# Tuning a nanobody loop by loop against a bacterial lipocalin-like protein

The target is a lipocalin-like domain-containing protein from Bacteroidota, and the binder is a 122-residue nanobody. Both are numbered sequentially along the chains shown here.

Target sequence: MKKLISTFLLTVLLPTFMFCQDATNQTSVKTKTGIIKIEGQWEQLNTAEDSGQTYLKNKEGVIIAVAQNAKKSYPFFDSTKSNDDNLTSFYTWDSDYYKENNFKTAKLKENKALEYIIWKYNDNKADNVFLFASTKNSFLNLLVYTNNWPEAEKIIFLEKTYKLNK

Starting nanobody: QVQLVESGGGLVQAGGSLRLSCAASGRFFSKQHMGWFRQAPGKERDIVAAITPRRGKTYYADSVKGRFTISRDNAKNTVYLQMNSLKPEDTAVYYCNAVGISHSDYGIPTSWGQGTQVTVSS

Predicted starting complex, target first:
Amino acid sequence: MKKLISTFLLTVLLPTFMFCQDATNQTSVKTKTGIIKIEGQWEQLNTAEDSGQTYLKNKEGVIIAVAQNAKKSYPFFDSTKSNDDNLTSFYTWDSDYYKENNFKTAKLKENKALEYIIWKYNDNKADNVFLFASTKNSFLNLLVYTNNWPEAEKIIFLEKTYKLNK
Amino acid sequence: QVQLVESGGGLVQAGGSLRLSCAASGRFFSKQHMGWFRQAPGKERDIVAAITPRRGKTYYADSVKGRFTISRDNAKNTVYLQMNSLKPEDTAVYYCNAVGISHSDYGIPTSWGQGTQVTVSS
Repeated sequence: MKKLISTFLLTVLLPTFMFCQDATNQTSVKTKTGIIKIEGQWEQLNTAEDSGQTYLKNKEGVIIAVAQNAKKSYPFFDSTKSNDDNLTSFYTWDSDYYKENNFKTAKLKENKALEYIIWKYNDNKADNVFLFASTKNSFLNLLVYTNNWPEAEKIIFLEKTYKLNK
Repeated sequence: QVQLVESGGGLVQAGGSLRLSCAASGRFFSKQHMGWFRQAPGKERDIVAAITPRRGKTYYADSVKGRFTISRDNAKNTVYLQMNSLKPEDTAVYYCNAVGISHSDYGIPTSWGQGTQVTVSS
């Protein structure tokens, strides 16, 4: 009687444990205008009130941030201009700030069909690599901040995250 | 921590003018995008105008273009909003603050001042 109960209990636990681990490899982040899904296990830290960025950290110590805000909440937004022009203004708003404060900046990639710009600035510690995107009524702001990934990997992660939520 | 004190609000008739002031404490005022925001009862806080720290480039919401002028005096750590041709729709509490940009410096606290009431009668 004691042996049969112990063997049955162990058998039931093993398959459930393996299945649950594989099914939960995404993190959801609530933003002002919707939910953003991110591949991997990320611990949510805080949300900055000024930018709306929610910061997250993984076990490797990589920092990411996610913000999704209404387009009209940005001072540069102009309803008489195209989405492409407003996305360029979003990029210019942040990149010009860093240029004016003597940080090195670069535009890394632009995809007009998918409506995103990837750019960076260096804060003298690491590259801040962003994906800025236009959705119907919001701008999306994704950040990767780490010295643990090469630039190509940061870009792949940002594009994968954006496409997962498109 | 930066403290922000708005002043210059009041009751004014439609078509009138007011000048708002925002006194900021702290070392970082001259490096910040600064903005004026407004909030009417039961509504969200909306951007009204913004000004960049170095070149002084200005931005305005469509509803205030041509009527409002934002300016800054970095020596006095002060931001101004000149409001002309006021309409009843401009009635709100007005706040100044830094306008957010994207950054990796997580955990930076922001705070709002008490604001200054602007009431425009018809």

The nanobody sits across three kinds of surface. Its long CDR3 covers target strands, where His103 hydrogen-bonds to the target's Asp50, Gln53 and Tyr55, and Ser104 to Asn128. Tyr106 packs on the target's Leu45, Tyr55 and Ile63. Ser102 hydrogen-bonds to target residues Asp94, Tyr98 and Asn141, linking strand to helix. Meanwhile CDR1 and CDR2 lean on a helix and a nearby loop: binder His33 packs on the target's Trp93 and Tyr97, Tyr59 on Pro75, Phe76 and Trp93, and Arg54 on Glu100. One possible irritant is binder Asp62, which lies close to the target's Asp78, a like charge.

The structures and the outcomes below are all computed; no experiment has tested any of these effects. In each round, swaps are made on the best design so far, which I'll call the baseline.

## 1. Tyrosine 59 to glutamate, glycine 100 to valine

This pair of swaps, one in CDR2 and one in CDR3, is computed to be strongly unfavorable, so the baseline stays as it was. Tyr59 starts out packed on the target's Pro75, Phe76 and Trp93. Glu59 still reaches Pro75 and Phe76 but loses Trp93. Val100 packs on the target's Ser51 and Tyr74, and its backbone hydrogen-bonds to Trp93. A likely reason for the drop is that a charged side chain is a poor replacement for an aromatic one on this greasy patch, though the valine could share the blame.

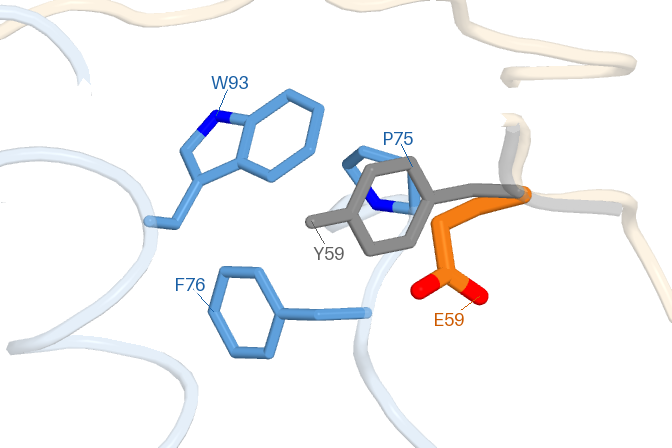
Close-up of tyrosine 59 to glutamate near the target's Pro75, Phe76 and Trp93, with the old side chain in gray, the new one in orange and the target's residues in blue. Here and below, any dashes link polar atoms that lie close in one sampled model; only those that persist from model to model count as bonds in the text.

## 2. Alanine 50 to asparagine, histidine 103 to tryptophan

Together, these swaps are computed to be strongly unfavorable, and the baseline is unchanged. Before the swap, Ala50 in CDR2 packs on the target's Pro75. His103 in CDR3 uses its side chain to hydrogen-bond to Asp50 and Tyr55, and its backbone to bond to Gln53 and Tyr55. Afterward, the model can't place either new residue with confidence, so there are no new contacts worth interpreting. Tryptophan is much bulkier than histidine and may not fit the same space, but that is only an inference.

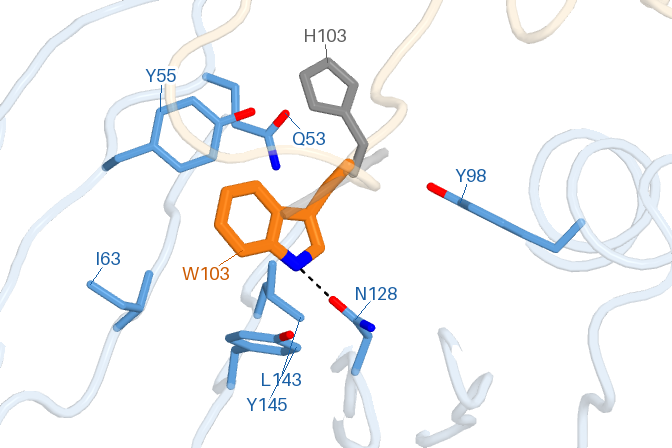
Close-up of histidine 103 to tryptophan, with the target's Gln53, Tyr55, Ile63, Tyr98, Asn128, Leu143 and Tyr145.

## 3. Serine 104 to histidine, tyrosine 106 to glutamate

Here the two CDR3 swaps are computed to be favorable, and both carry forward into a new baseline. Ser104 hydrogen-bonds to the target's Asn128 and packs on Tyr145. His104 keeps both contacts, adds a hydrogen bond to Asp123 and packs on Asn128 too. Tyr106 gives up its packing on the target's Leu45, Tyr55 and Ile63, and Glu106 only grazes Asn46, Ala48 and Tyr55. Elsewhere, binder Arg55 gains a salt bridge with the target's Glu100. The larger, polar histidine probably helps by reaching more partners than serine could, but the round doesn't separate the two swaps.

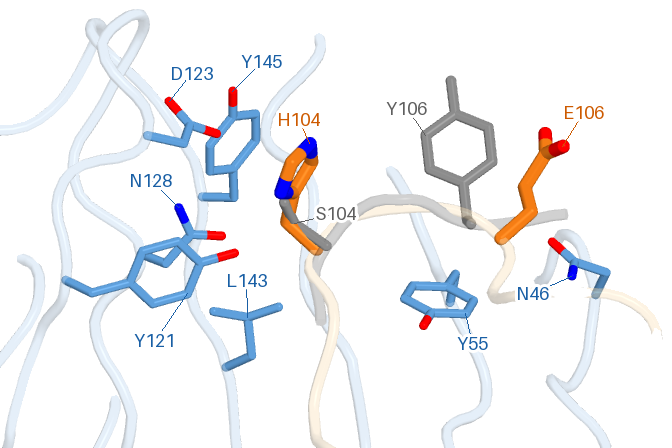
Close-up of serine 104 to histidine and tyrosine 106 to glutamate, with the target's Asn46, Tyr55, Tyr121, Asp123, Asn128, Leu143 and Tyr145.

## 4. Isoleucine 101 to valine, glycine 107 to asparagine

This pair is computed to be favorable as well, and both swaps join the baseline. In CDR3, Ile101 packs on the target's Tyr97 and Tyr98; the slightly smaller Val101 holds those and also packs on Asp94. Gly107 makes only slight contact with the target's Ala48, Asp50 and Tyr55, whereas Asn107 hydrogen-bonds to Asn46. Binder Glu106 now packs on the target's Tyr55 and Thr110 on Glu49, while the backbone hydrogen bond from Gly100 to Trp93 disappears. Asparagine plausibly helps by offering a polar side chain where glycine has none, though valine may contribute.

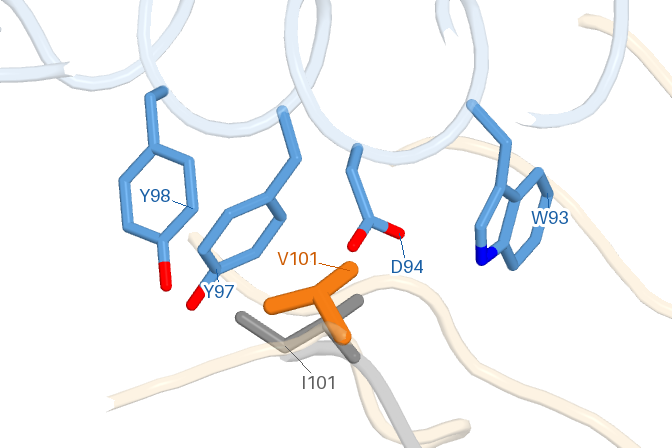
Close-up of isoleucine 101 to valine, with the target's Trp93, Asp94, Tyr97 and Tyr98.

## 5. Valine 99 to phenylalanine, histidine 104 to arginine

These CDR3 swaps are computed to be unfavorable, so the round 4 design remains the baseline. Phe99 packs on the target's Pro75 and Trp93, just as Val99 does. Arg104 trades histidine's hydrogen bonds to Asp123 and Asn128 for a salt bridge with Asp123, and still packs on Asn128 and Tyr145. It also comes close to the target's Lys125. That like charge may offset some of the salt bridge's value, but the larger Phe99 could matter too.

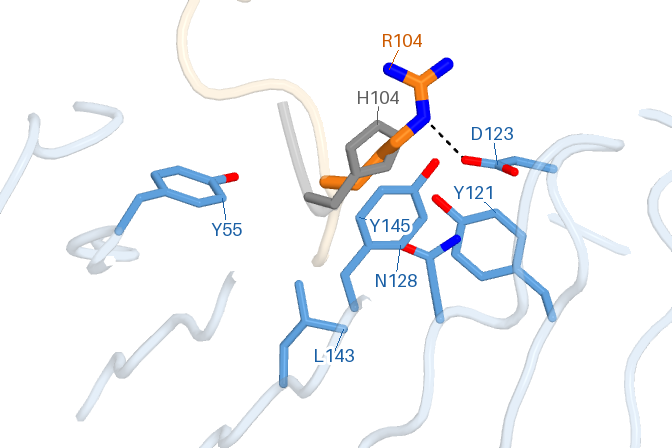
Close-up of histidine 104 to arginine, with the target's Tyr55, Tyr121, Asp123, Asn128, Leu143 and Tyr145.

## 6. Threonine 52 to asparagine, tyrosine 59 to tryptophan

Both swaps fall in CDR2, and the pair is computed to be strongly unfavorable; the baseline holds. Thr52 touches the target's Trp93 only lightly, and Asn52 is no more engaged with Glu100. Trp59 keeps tyrosine's packing on Pro75 and Phe76 and adds a side-chain hydrogen bond to the backbone of Pro75, but its packing on Trp93 is gone. As with glutamate in round 1, losing Trp93 is a plausible cause, so being aromatic may not be enough at this position.

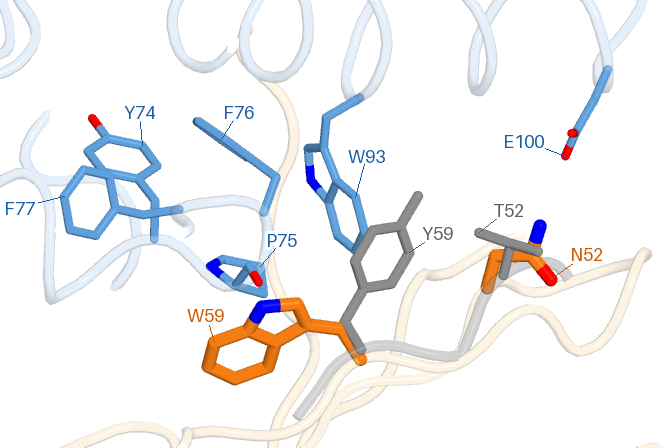
Close-up of tyrosine 59 to tryptophan and threonine 52 to asparagine, with the target's Tyr74, Pro75, Phe76, Phe77, Trp93 and Glu100.

## 7. Histidine 104 to arginine, proline 109 to tyrosine

With this CDR3 pair, the result is computed to be unfavorable, and the baseline stays put. This time Arg104 forms no salt bridge: it has only loose contact with the target's Tyr55, Tyr121, Asn128 and Tyr145, and histidine's hydrogen bonds to Asp123 and Asn128 are lost. Pro109 has no steady contact with the target, and Tyr109 merely brushes Asp50. Binder Glu106 and Thr110 also lose their packing on the target's Tyr55 and Glu49. Arginine's long, flexible side chain may simply be harder to hold in place here than histidine's.

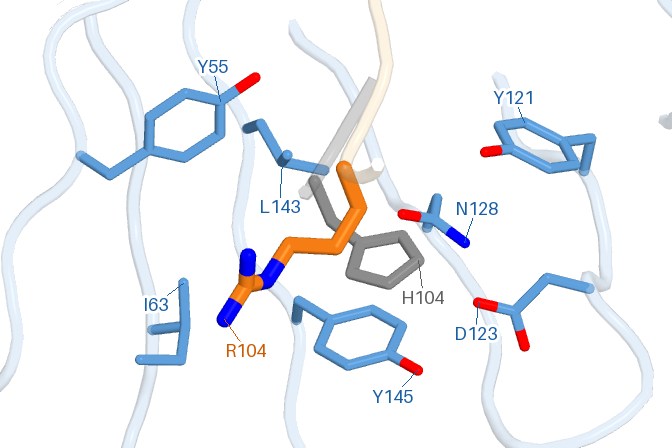
Close-up of histidine 104 to arginine, with the target's Tyr55, Ile63, Tyr121, Asp123, Asn128, Leu143 and Tyr145.

## 8. Arginine 54 to glycine, glutamate 106 to leucine

Swapping these two, in CDR2 and CDR3, is computed to be unfavorable, leaving the baseline alone. Arg54 packs on the target's Glu100 and its side chain hydrogen-bonds to that residue's backbone; Gly54 hardly meets it. Leu106 looks well occupied, packing on the target's Leu45 and Tyr55, with a backbone hydrogen bond to Asn46. The likelier cost is at position 54, since glycine has no side chain to replace arginine's contacts, but the leucine isn't cleared.

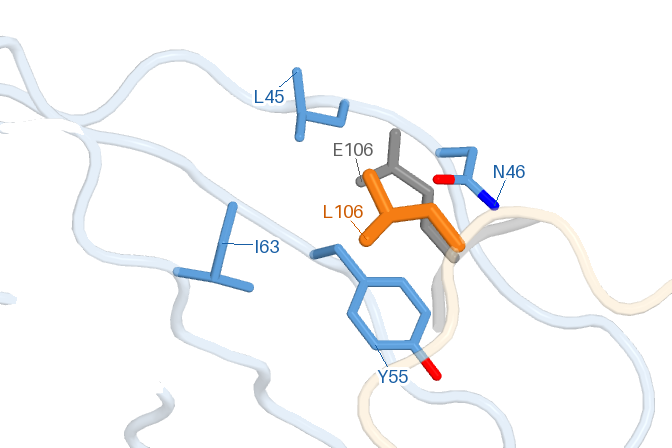
Close-up of glutamate 106 to leucine, with the target's Leu45, Asn46, Tyr55 and Ile63.

## 9. Proline 53 to valine, serine 102 to methionine

The outcome for this pair is computed to be strongly unfavorable, and the baseline is kept. In CDR2, Val53 packs on the target's Glu100, which Pro53 only skims. In CDR3, Ser102 hydrogen-bonds through its side chain to the target's Asp94 and Asn141. Met102 keeps the backbone hydrogen bonds to Asp94 and Tyr98 and packs on Ser51, Gln53, Phe130, Phe132 and Asn141, but those side-chain hydrogen bonds are gone. More packing doesn't rescue the design, perhaps because methionine can't satisfy the polar partners that serine does.

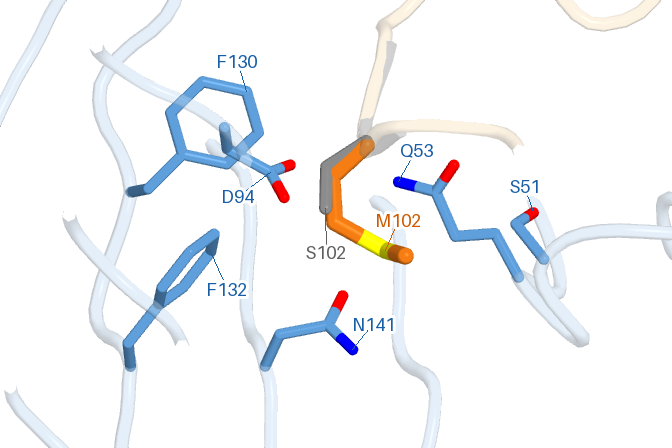
Close-up of serine 102 to methionine, with the target's Ser51, Gln53, Asp94, Phe130, Phe132 and Asn141.

## 10. Proline 53 to threonine, aspartate 105 to tyrosine

This CDR2 and CDR3 pair is computed to be unfavorable, so nothing carries forward. On paper, both positions gain: Thr53 packs on the target's Tyr97 and hydrogen-bonds to Glu100, while Tyr105 packs on Tyr55, which Asp105 scarcely reaches. Against that, binder Glu106 loses its packing on Tyr55 and Thr110 its packing on Glu49. The contacts don't settle why the balance comes out negative.

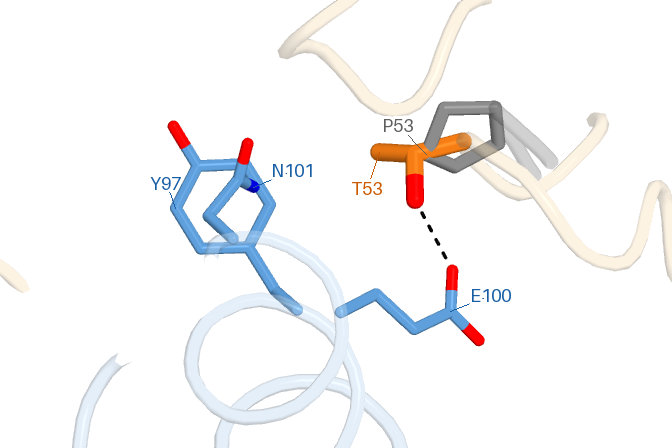
Close-up of proline 53 to threonine, with the target's Tyr97, Glu100 and Asn101.

## 11. Tyrosine 59 to tryptophan, asparagine 107 to serine

In combination, these swaps are computed to be strongly unfavorable, and the baseline doesn't move. Trp59 again hydrogen-bonds to the backbone of the target's Pro75 and packs on that residue, but now loses both Phe76 and Trp93. Ser107 has no lasting contact, so Asn107's hydrogen bond to the target's Asn46 is lost. Serine's shorter side chain may not reach that partner, and either position could be driving the result.

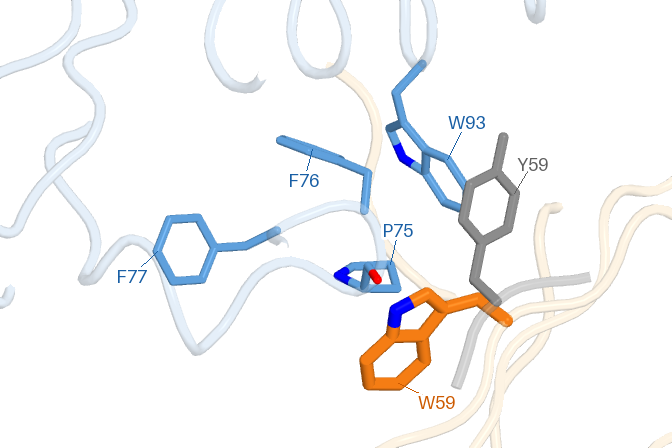
Close-up of tyrosine 59 to tryptophan, with the target's Pro75, Phe76, Phe77 and Trp93.

## 12. Alanine 50 to valine, tyrosine 59 to alanine

For this CDR2 pair, the change is computed to be strongly unfavorable; the baseline stands. Val50 packs on the target's Trp93 as well as Pro75, a small gain over Ala50. Ala59 keeps only Pro75, giving up Phe76 and Trp93, and binder Val99 loses its packing on Pro75 and Trp93. Alanine is probably too small to fill the space tyrosine occupied.

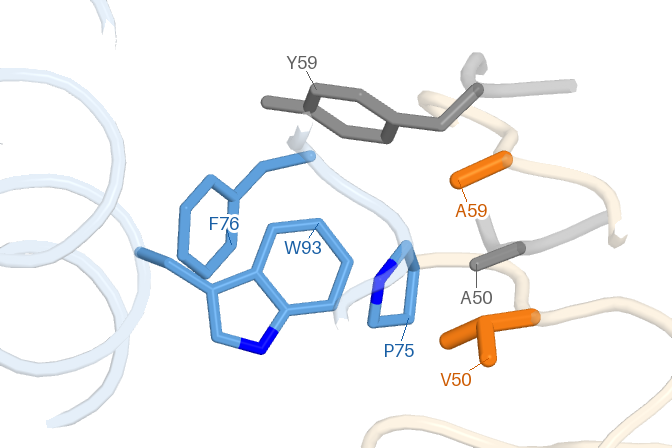
Close-up of tyrosine 59 to alanine and alanine 50 to valine, with the target's Pro75, Phe76 and Trp93.

## 13. Glycine 100 to leucine, serine 102 to lysine

Making these CDR3 swaps together is computed to be strongly unfavorable, and the baseline is untouched. Gly100 lies lightly against the target's Asp50 and Trp93, and Ser102 carries its hydrogen bonds to Asp94, Tyr98 and Asn141. Neither replacement is positioned reliably by the model, so the contacts can't explain the loss. Both new side chains are much larger than the old ones, which may be a problem in a close-fitting stretch.

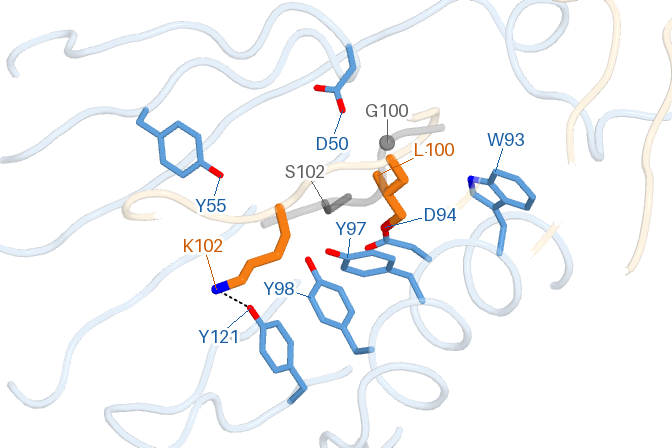
Close-up of serine 102 to lysine and glycine 100 to leucine, with the target's Asp50, Tyr55, Trp93, Asp94, Tyr97, Tyr98 and Tyr121.

## 14. Lysine 31 to arginine, glutamate 106 to tyrosine

The combined effect of these CDR1 and CDR3 swaps is computed to be roughly neutral, so the baseline is retained. Lys31 has a backbone hydrogen bond to the target's Asn101, while Arg31 packs on that residue instead. Tyr106 packs on the target's Leu45, Tyr55 and Ile63, and hydrogen-bonds to Lys57 through its side chain and to Asn46 through its backbone. However, binder His103 loses its side-chain hydrogen bond to Tyr55. Those gains and losses may roughly cancel.

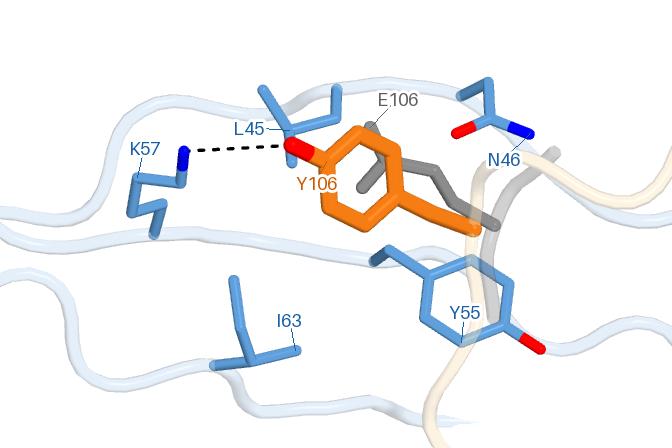
Close-up of glutamate 106 to tyrosine, with the target's Leu45, Asn46, Tyr55, Lys57 and Ile63.

## 15. Histidine 33 to glycine, glycine 100 to tryptophan

This CDR1 and CDR3 pair is computed to be strongly unfavorable, and the baseline remains. His33 packs on the target's Trp93 and Tyr97, and its side chain hydrogen-bonds to the backbone of Trp93; Gly33 has just a faint touch on Tyr97. Trp100 picks up many contacts, packing on the target's Asp50, Ser51, Asn69, Ser73 and Tyr74. They don't make up the difference, perhaps because glycine leaves histidine's place against the helix empty.

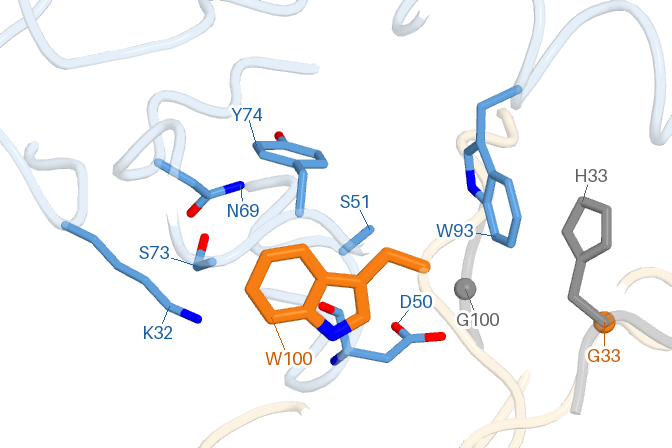
Close-up of glycine 100 to tryptophan and histidine 33 to glycine, with the target's Lys32, Asp50, Ser51, Asn69, Ser73, Tyr74 and Trp93.

## 16. Glutamine 32 to tyrosine, histidine 103 to glycine

As a pair, these swaps are computed to be unfavorable, and the baseline is not replaced. Tyr32 in CDR1 packs on the target's Tyr97, which Gln32 barely meets. Gly103 keeps the backbone hydrogen bonds to Gln53 and Tyr55 but loses histidine's side-chain hydrogen bonds to Asp50 and Tyr55. That loss of polar contact is a reasonable explanation, with the caveat that Tyr32 changed too.

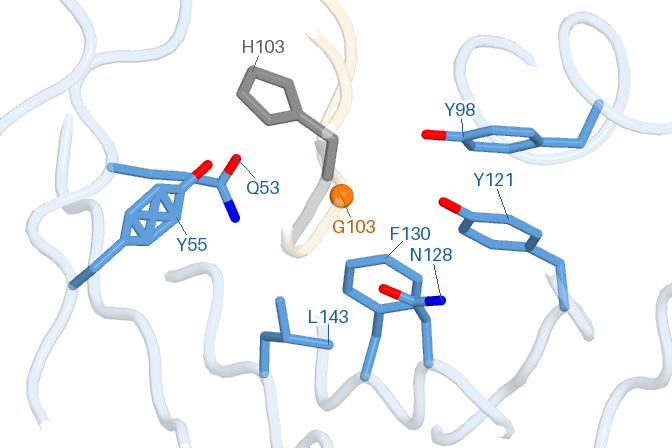
Close-up of histidine 103 to glycine, with the target's Gln53, Tyr55, Tyr98, Tyr121, Asn128, Phe130 and Leu143.

## The design that comes out on top

The best design overall is the one from round 4. It carries His104, Glu106, Val101 and Asn107, and is predicted to be better than the start. Confidence in its modelled interface is moderate.

Final nanobody: QVQLVESGGGLVQAGGSLRLSCAASGRFFSKQHMGWFRQAPGKERDIVAAITPRRGKTYYADSVKGRFTISRDNAKNTVYLQMNSLKPEDTAVYYCNAVGVSHHDENIPTSWGQGTQVTVSS

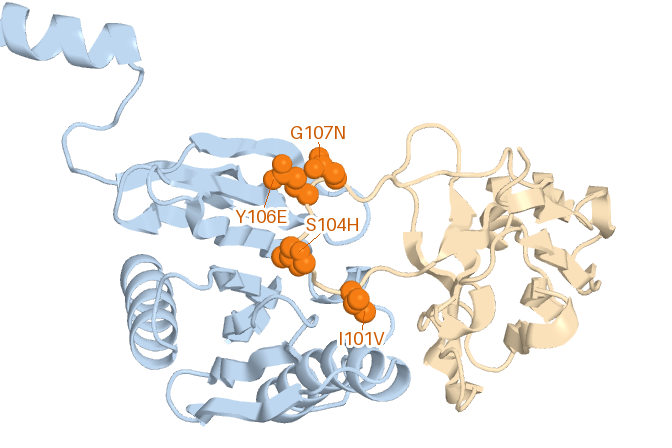
The whole final complex, with the target in pale blue, the binder in pale orange and the side chains that differ from the start as orange spheres.

## What this target wants from a binder

The predictions favor a polar CDR3 core over the target's strands. Keep serine at 102 and histidine at 103, where small or polar side chains hydrogen-bond to Asp94, Asn141, Asp50 and Tyr55; every replacement tried there scores worse, though always alongside another swap. Histidine suits 104, near Asp123 and Asn128, and arginine falls short of it in two different pairings. Asparagine at 107 is a reasonable choice for reaching Asn46.

Against Pro75, Phe76 and Trp93, keep tyrosine at 59. Glutamate, tryptophan and alanine all lose the packing on Trp93, and all land in strongly unfavorable rounds. His33 and Arg54 also look worth keeping for their contacts with Trp93, Tyr97 and Glu100, on the evidence of one paired swap each.

Position 106 is more tolerant: glutamate and tyrosine come out about level, while leucine appears only in an unfavorable pair. Leave glycine at 100, since valine, leucine and tryptophan all sit in strongly unfavorable pairs. Above all, don't judge a swap by how much new surface it touches. Met102, Trp100 and Tyr105 all gain packing in designs predicted to be worse.